# Side-chain replacements in a nanobody designed against a YafQ family toxin

The target was a type II toxin-antitoxin system YafQ family toxin from Weissella.

Target sequence: MYEIKFSKRFLKDIDNLQFDFNLSQQEIRMAKNEIFDAVDMLAENGTLPAEYFDHELKERPWVGFNEFHVFSDLLVVYFRIDAKQRIRMVRIRNHSNLRQGEE

Starting nanobody, numbered sequentially along the chain: QVQLVESGGGSVQPGESLRLSCQASGRIYDLNSVAWYRQAPGKQRELVARIFRRGITNYGDSAWGRFTISRDNTRNTVYLQMTSLNVEDTAVYYCNGRRVSYGDVPEIIDYWGRGTQVTVSS

Predicted starting complex, target first:
Amino acid sequence: MYEIKFSKRFLKDIDNLQFDFNLSQQEIRMAKNEIFDAVDMLAENGTLPAEYFDHELKERPWVGFNEFHVFSDLLVVYFRIDAKQRIRMVRIRNHSNLRQGEE
Amino acid sequence: QVQLVESGGGSVQPGESLRLSCQASGRIYDLNSVAWYRQAPGKQRELVARIFRRGITNYGDSAWGRFTISRDNTRNTVYLQMTSLNVEDTAVYYCNGRRVSYGDVPEIIDYWGRGTQVTVSS
Repeated sequence: MYEIKFSKRFLKDIDNLQFDFNLSQQEIRMAKNEIFDAVDMLAENGTLPAEYFDHELKERPWVGFNEFHVFSDLLVVYFRIDAKQRIRMVRIRNHSNLRQGEE
Repeated sequence: QVQLVESGGGSVQPGESLRLSCQASGRIYDLNSVAWYRQAPGKQRELVARIFRRGITNYGDSAWGRFTISRDNTRNTVYLQMTSLNVEDTAVYYCNGRRVSYGDVPEIIDYWGRGTQVTVSS
């Protein structure tokens, strides 16, 4: 089981979901549910099911970080430290689909 | 905060089946996942099965092929259906609920029931 840490920036990203993604209150609740369901699976398994499209990031500044999808347009960035059985939740970013789903 | 109450334990003979139930004081769907753990005398507590809110399931090695976890949100209950029981399945079975909260000090919170005894003996 992995210990989960939440960075201050991740928590700020959570608080800004409405402004960053133009989401309704219901959509914010659904996004949080999906994000924290994924966090629970990461804590238990260290990995995510295929539908999250979890993958390693290859470009600076994110080399060595992982990213998974929530909906088609939210991207959640985390860093896994296997030697310590620890996962850090780092950022939530938008994606090109944010432009299409912002209504 | 969340109270979990197990039921359905008892004594059975090898080869028989038993269904455990776990009810929550709040909505079971508000938990990110619910699990069954067991602890036999002299052993460490081990995962038997976990069901995540999206319906994805994990099974521990001890449960493989014989046990099924399921959730009924209408009855606010998580079940463990156990089949082909053997003496090594004798243990106290615990319901675990997990909630991932965020805030100023975010945390993973585990809730535990008091357990239900399952005894398999000839």

All structures and binding effects here are model predictions, and experiments might show otherwise.

## 1. R50→V + R54→Y

In the binder's CDR2, R50 and R54 formed salt bridges with target E44 and E34, respectively. The predicted effect of replacing both was strongly unfavorable. No reliable pose emerged, plausibly because neutral side chains could not preserve either charge pair.

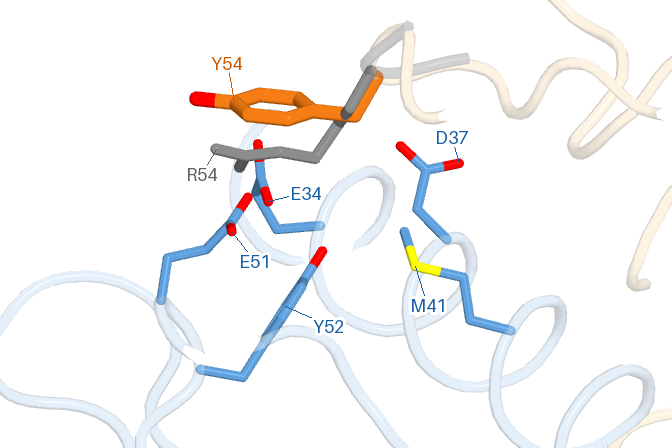
R54→Y overlaid on the earlier pose, with the old side chain gray, the new one orange, and target E34, D37, M41, E51 and Y52 blue. In every panel, a dashed line is a polar contact in that particular model; the text goes by what most predictions agree on, which may be fewer bonds.

## 2. R98→S + G103→K

In CDR3, R98 bridged target D40 and E44 and touched M1, while G103 had no lasting contact. The replacements were predicted to weaken binding greatly. The binder's placement became uncertain, suggesting that a lysine elsewhere could not substitute for an arginine serving two carboxylates.

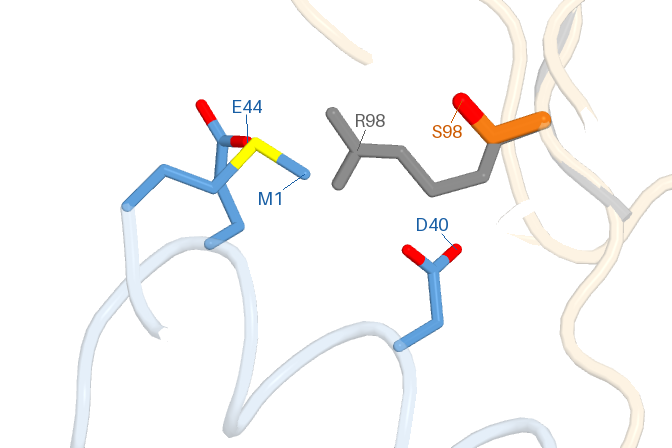
R98→S overlaid on the earlier pose, near target M1, D40 and E44.

## 3. R50→L + V100→L

Binder R50 paired with target E44, and V100 lay against target F36 and D40. Carrying both leucines, the modelled complex appeared far less stable than the starting one. It had no well-defined arrangement; the lost salt bridge, crowding at position 100, or both may explain this.

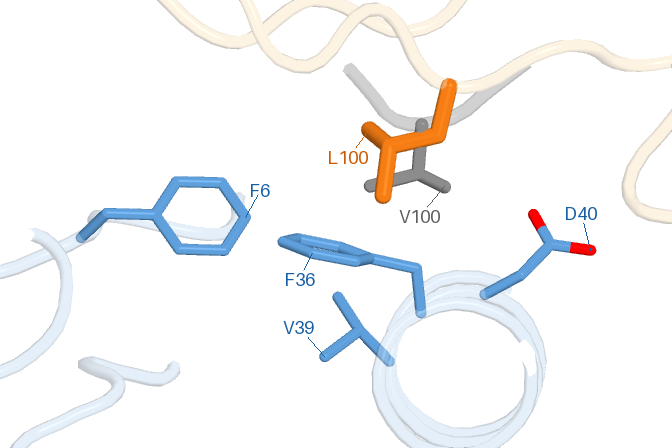
V100→L beside target F6, F36, V39 and D40.

## 4. R54→N + E107→L

Binder R54 paired with target E34, whereas E107 in CDR3 had no regular partner. The change seemed to help predicted binding and was carried forward. N54 only grazed target M41, E51 and Y52, L107 made no lasting contact, and binder Y102 stopped resting on target K32. The E34 bridge thus looked dispensable, but the contacts did not explain the gain.

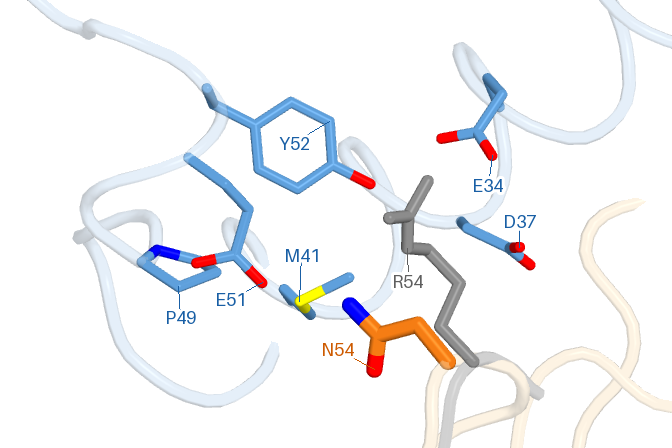
R54→N near target E34, M41, E51 and Y52.

## 5. F52→H + Y102→H

F52 in CDR2 covered target D40, M41 and E44; Y102 touched target I14 and F36 and now hydrogen-bonded to D15. The computed effect was highly unfavorable for binding. No dependable pose was found, perhaps because the smaller, more polar rings covered these surfaces poorly.

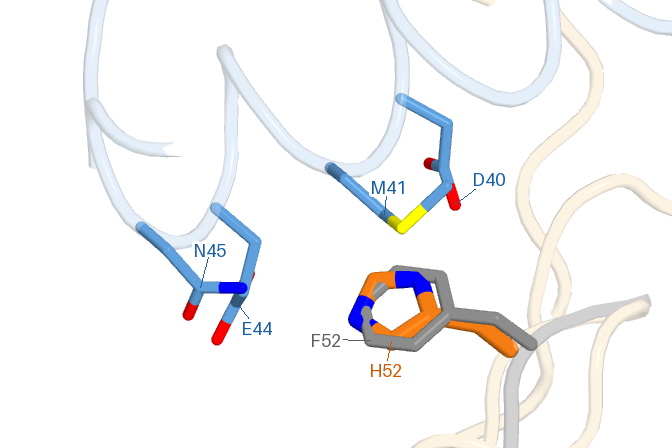
F52→H beside target D40, M41, E44 and N45.

## 6. Y102→R + P106→G

Binder Y102 contacted target I14, D15 and F36, and P106 rested on target F6 and L11. This candidate was a predicted gain for binding and became the best design so far. R102 formed a salt bridge with target D15 and lay along L11. G106 had no stable contact, while binder V100 gained target V39. The new charge pair, a more adaptable loop, or both may have contributed.

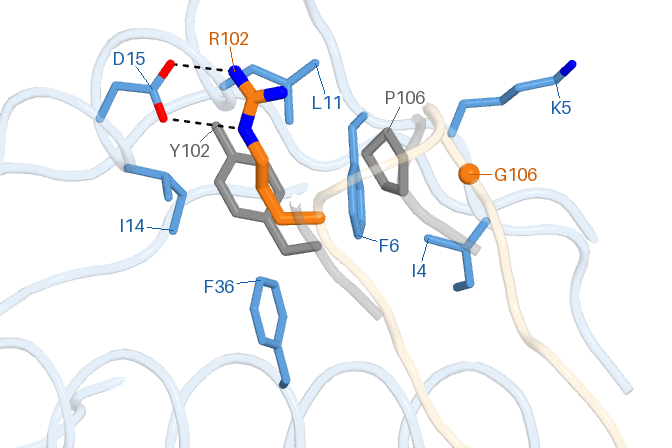
Y102→R + P106→G near target F6, L11, I14, D15 and F36.

## 7. N32→F + V100→H

N32 in CDR1 hydrogen-bonded to target D37 and touched D40; V100 sat against target F36, V39 and D40. The prediction for this pair was markedly unfavorable. The binder could not be placed reliably, possibly because two rings crowded the target helix while removing a hydrogen bond.

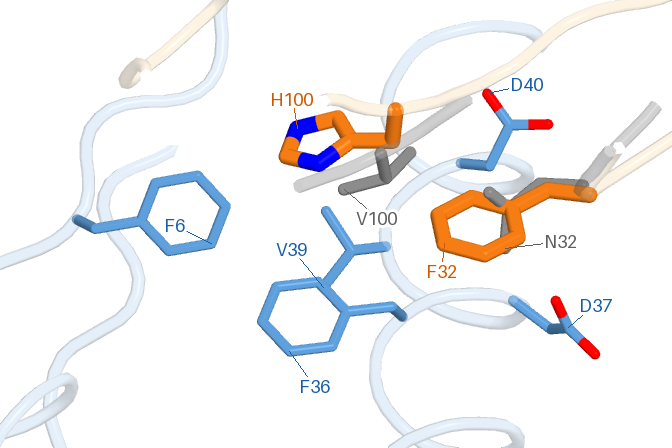
N32→F + V100→H near target F36, D37, V39 and D40.

## 8. N32→D + R53→L

Binder N32 and R53 both engaged target D37, through a hydrogen bond and a salt bridge, respectively. Replacing them weakened predicted binding severely. No convincing pose remained, and adding a negative charge while removing a positive one probably disfavored the approach to D37.

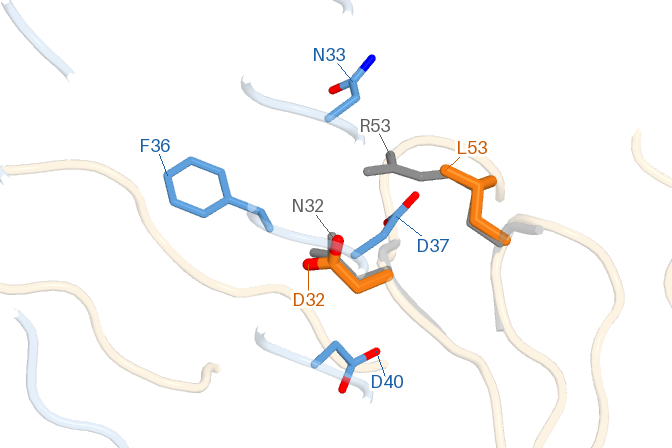
N32→D + R53→L overlaid on the earlier pose, near target N33, F36, D37 and D40.

## 9. R102→Y + G106→F

Binder R102 contacted target L11 and D15, while G106 lacked a steady partner. With both aromatics, the computed complex appeared much less stable than the best design so far. Its geometry was unresolved. Tyrosine had been accommodated earlier, so bulk at 106 may have compounded the loss of the salt bridge.

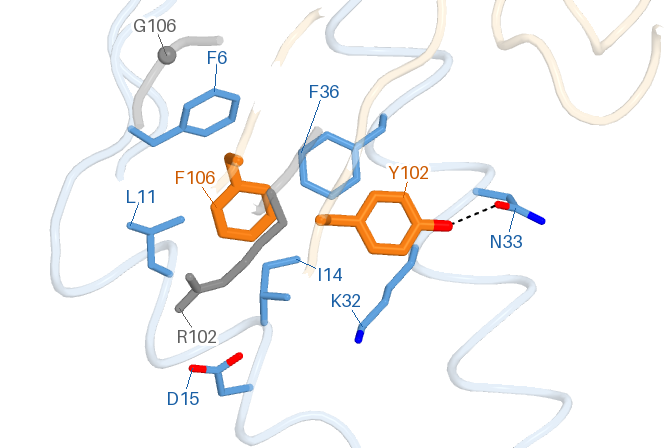
R102→Y + G106→F near target F6, L11, D15 and F36.

## 10. G106→S + I108→R

In CDR3, G106 made no lasting contact and I108 touched target I4. The change seemed to hurt predicted binding badly. The binder adopted a different pose, with S106 hydrogen-bonding to target E51 and R108 bridging target E34 and D37. A charge at a formerly nonpolar contact may have disfavored the original arrangement, and the new polar contacts apparently did not compensate.

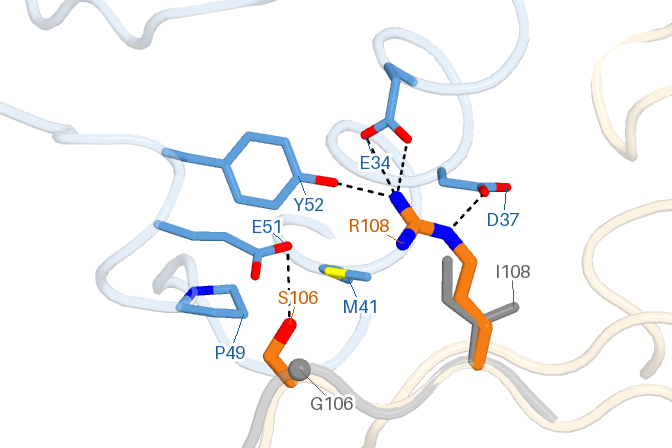
G106→S + I108→R, with the old binder overlaid on the new pose, near target E34, D37, P49, E51 and Y52.

## 11. I56→T + V105→L

I56 in CDR2 leaned on target P49, and V105 in CDR3 had no consistent contact. The computed effect was roughly neutral for binding, and the candidate was not kept. T56 brushed target M41 and P49 while L105 stayed unengaged, suggesting that both positions were peripheral.

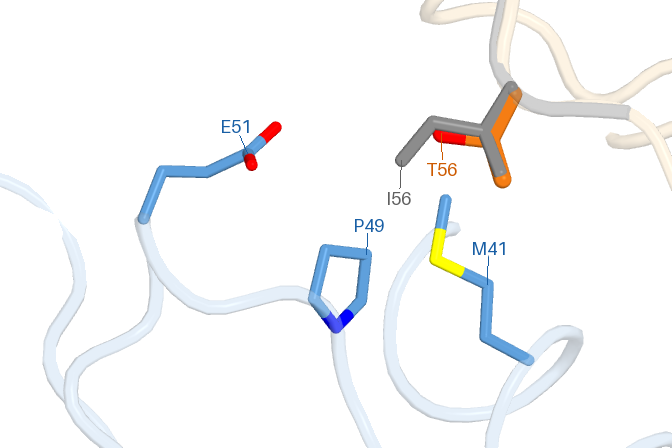
I56→T beside target M41, P49 and E51.

## 12. F52→K + G106→I

Binder F52 lay across target D40, M41 and E44, while G106 had no fixed partner. The pair amounted to a large predicted loss for binding. No trustworthy pose resulted. Despite the nearby acids, lysine may have been a poor substitute for a flat ring, and isoleucine may have restricted the loop.

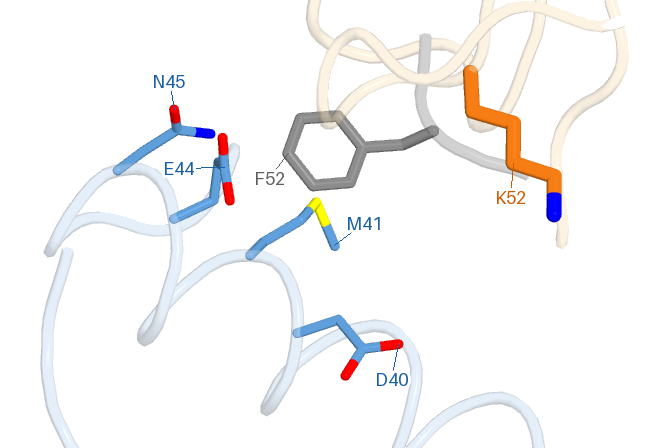
F52→K beside target D40, M41, E44 and N45.

## 13. I108→F + D110→Y

Binder I108 touched target I4, and D110 made no persistent contact. The predicted effect on binding was favorable, and both replacements were retained. F108 settled against target M1, D40 and A43, while Y110 remained unengaged. Binder N54, V100 and L107 gained contacts with target M41, F6 and I4, respectively, although binder S33 lost its backbone hydrogen bond to D40. Broader nonpolar packing was a plausible cause, as was removing a negative charge from a binder facing an acidic surface.

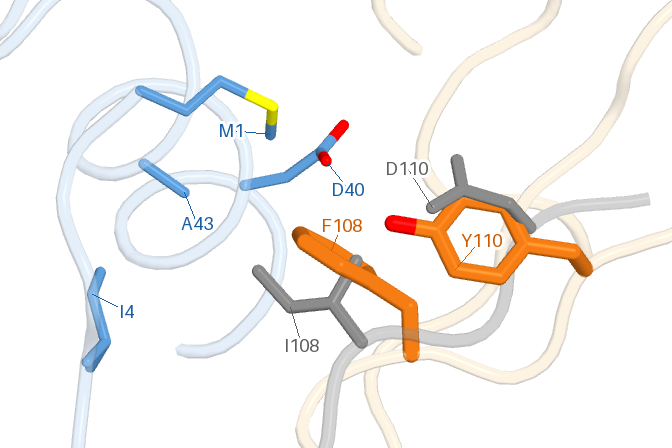
I108→F + D110→Y with target M1, I4, D40 and A43.

## 14. F52→Y + L107→F

Binder F52 covered target D40, M41 and E44, and L107 now nestled among target I4, F6 and V39. The replacements were predicted to weaken binding sharply. Y52 lost the E44 contact and F107 only skimmed F6, with mixed gains and losses elsewhere. Either larger side chain may have disturbed a close fit.

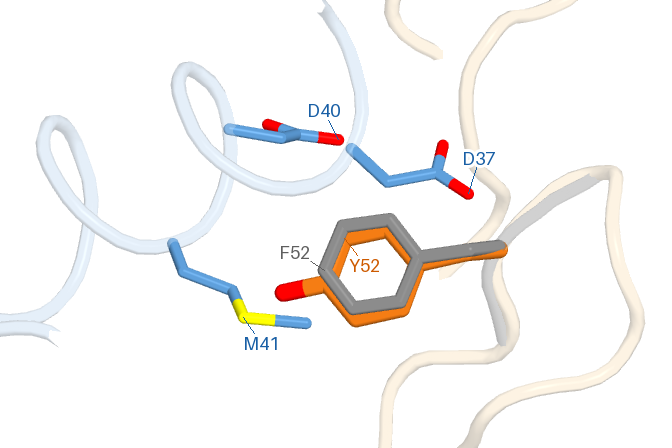
F52→Y, with the old binder overlaid on the new pose, near target D37, D40 and M41.

## 15. R27→N + V100→I

R27 in CDR1 had no regular contact, whereas V100 touched target F6, F36, V39 and D40. Carrying this pair, the modelled complex appeared far less stable than the best design so far. I100 kept the same neighbors, but binder N54, R102 and L107 each lost some packing. Extra bulk may have displaced them, or losing R27 may have reduced long-range attraction.

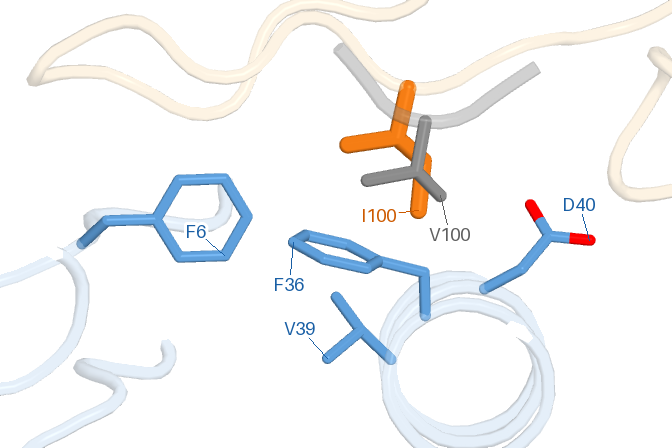
V100→I beside target F6, F36, V39 and D40.

## 16. S101→L + L107→K

Binder S101 grazed target F6, and L107 rested on target I4, F6 and V39. In the prediction, the change seemed to hurt considerably. L101 still only brushed F6, K107 made no steady contact, and binder V100 lost F6. Lysine probably suited this hydrophobic patch poorly, despite a new backbone hydrogen bond between binder G106 and target I4.

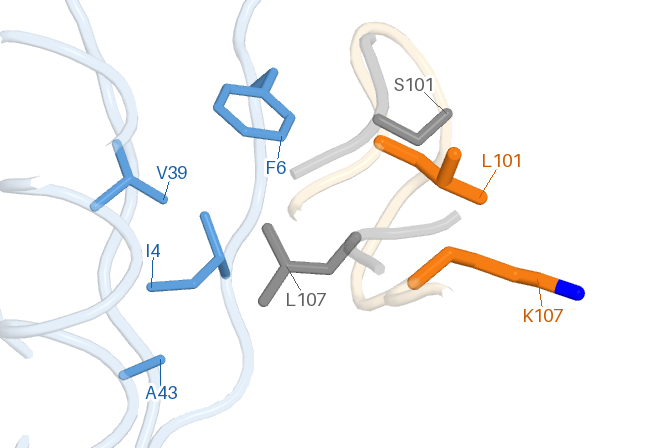
S101→L + L107→K near target I4, F6, V39 and A43.

## 17. S33→D + R50→E

S33 in CDR1 hydrogen-bonded to target D40, and R50 paired with target E44. The computed effect was strongly unfavorable for binding. No clear pose survived, most likely because each new carboxylate would have faced another on the target.

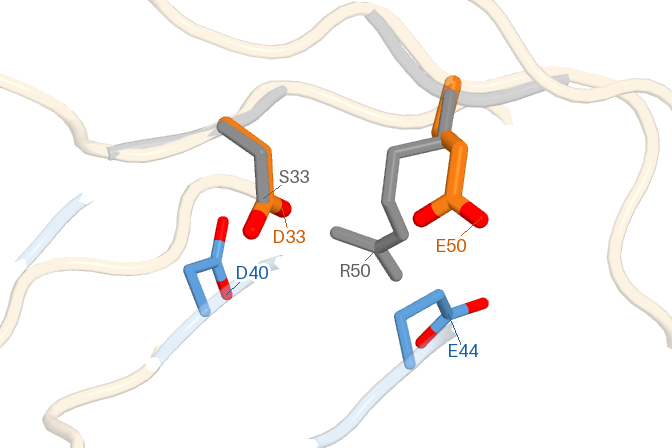
S33→D + R50→E overlaid on the earlier pose, near target D40 and E44.

## The final design and the target's preferences

Candidate 13 was the best overall and was predicted to bind far better than the start. It carried R54→N + Y102→R + P106→G + E107→L + I108→F + D110→Y.

Final sequence: QVQLVESGGGSVQPGESLRLSCQASGRIYDLNSVAWYRQAPGKQRELVARIFRNGITNYGDSAWGRFTISRDNTRNTVYLQMTSLNVEDTAVYYCNGRRVSRGDVGLFIYYWGRGTQVTVSS

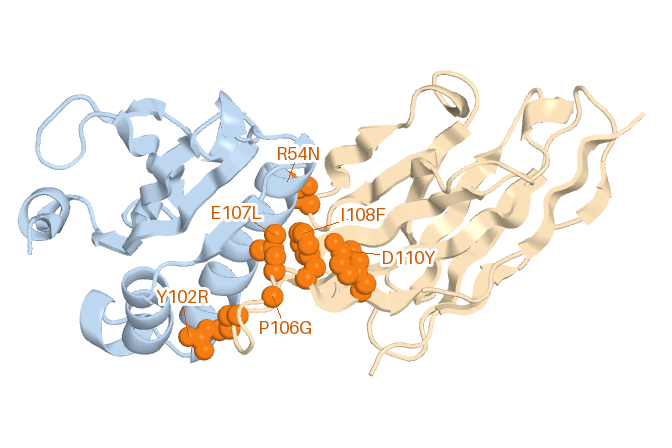
The final complex, with the target pale blue, the binder pale orange and side chains differing from the start as orange spheres.

The predictions favored positive charges and hydrogen-bond donors opposite the target's acids: binder R50 at E44, R53 at D37, R98 at D40 and E44, and R102 at D15. Small polar binder residues N32, S33 and N58 supported these by hydrogen-bonding to target D37, D40 and N45, respectively.

They also favored closely fitted hydrophobic side chains: binder F52 over target M41, V100 against target F6, F36 and V39, L107 on target I4, F6 and V39, and F108 beside target M1 and A43.

Because replacements came in pairs, individual contributions remained inferences. With that caveat, the predictions argued against removing the binder's arginines at 50, 53, 98 or 102, placing acids at 32, 33 or 50, introducing positive charges at 107 or 108, replacing F52, or enlarging V100, G106 or L107.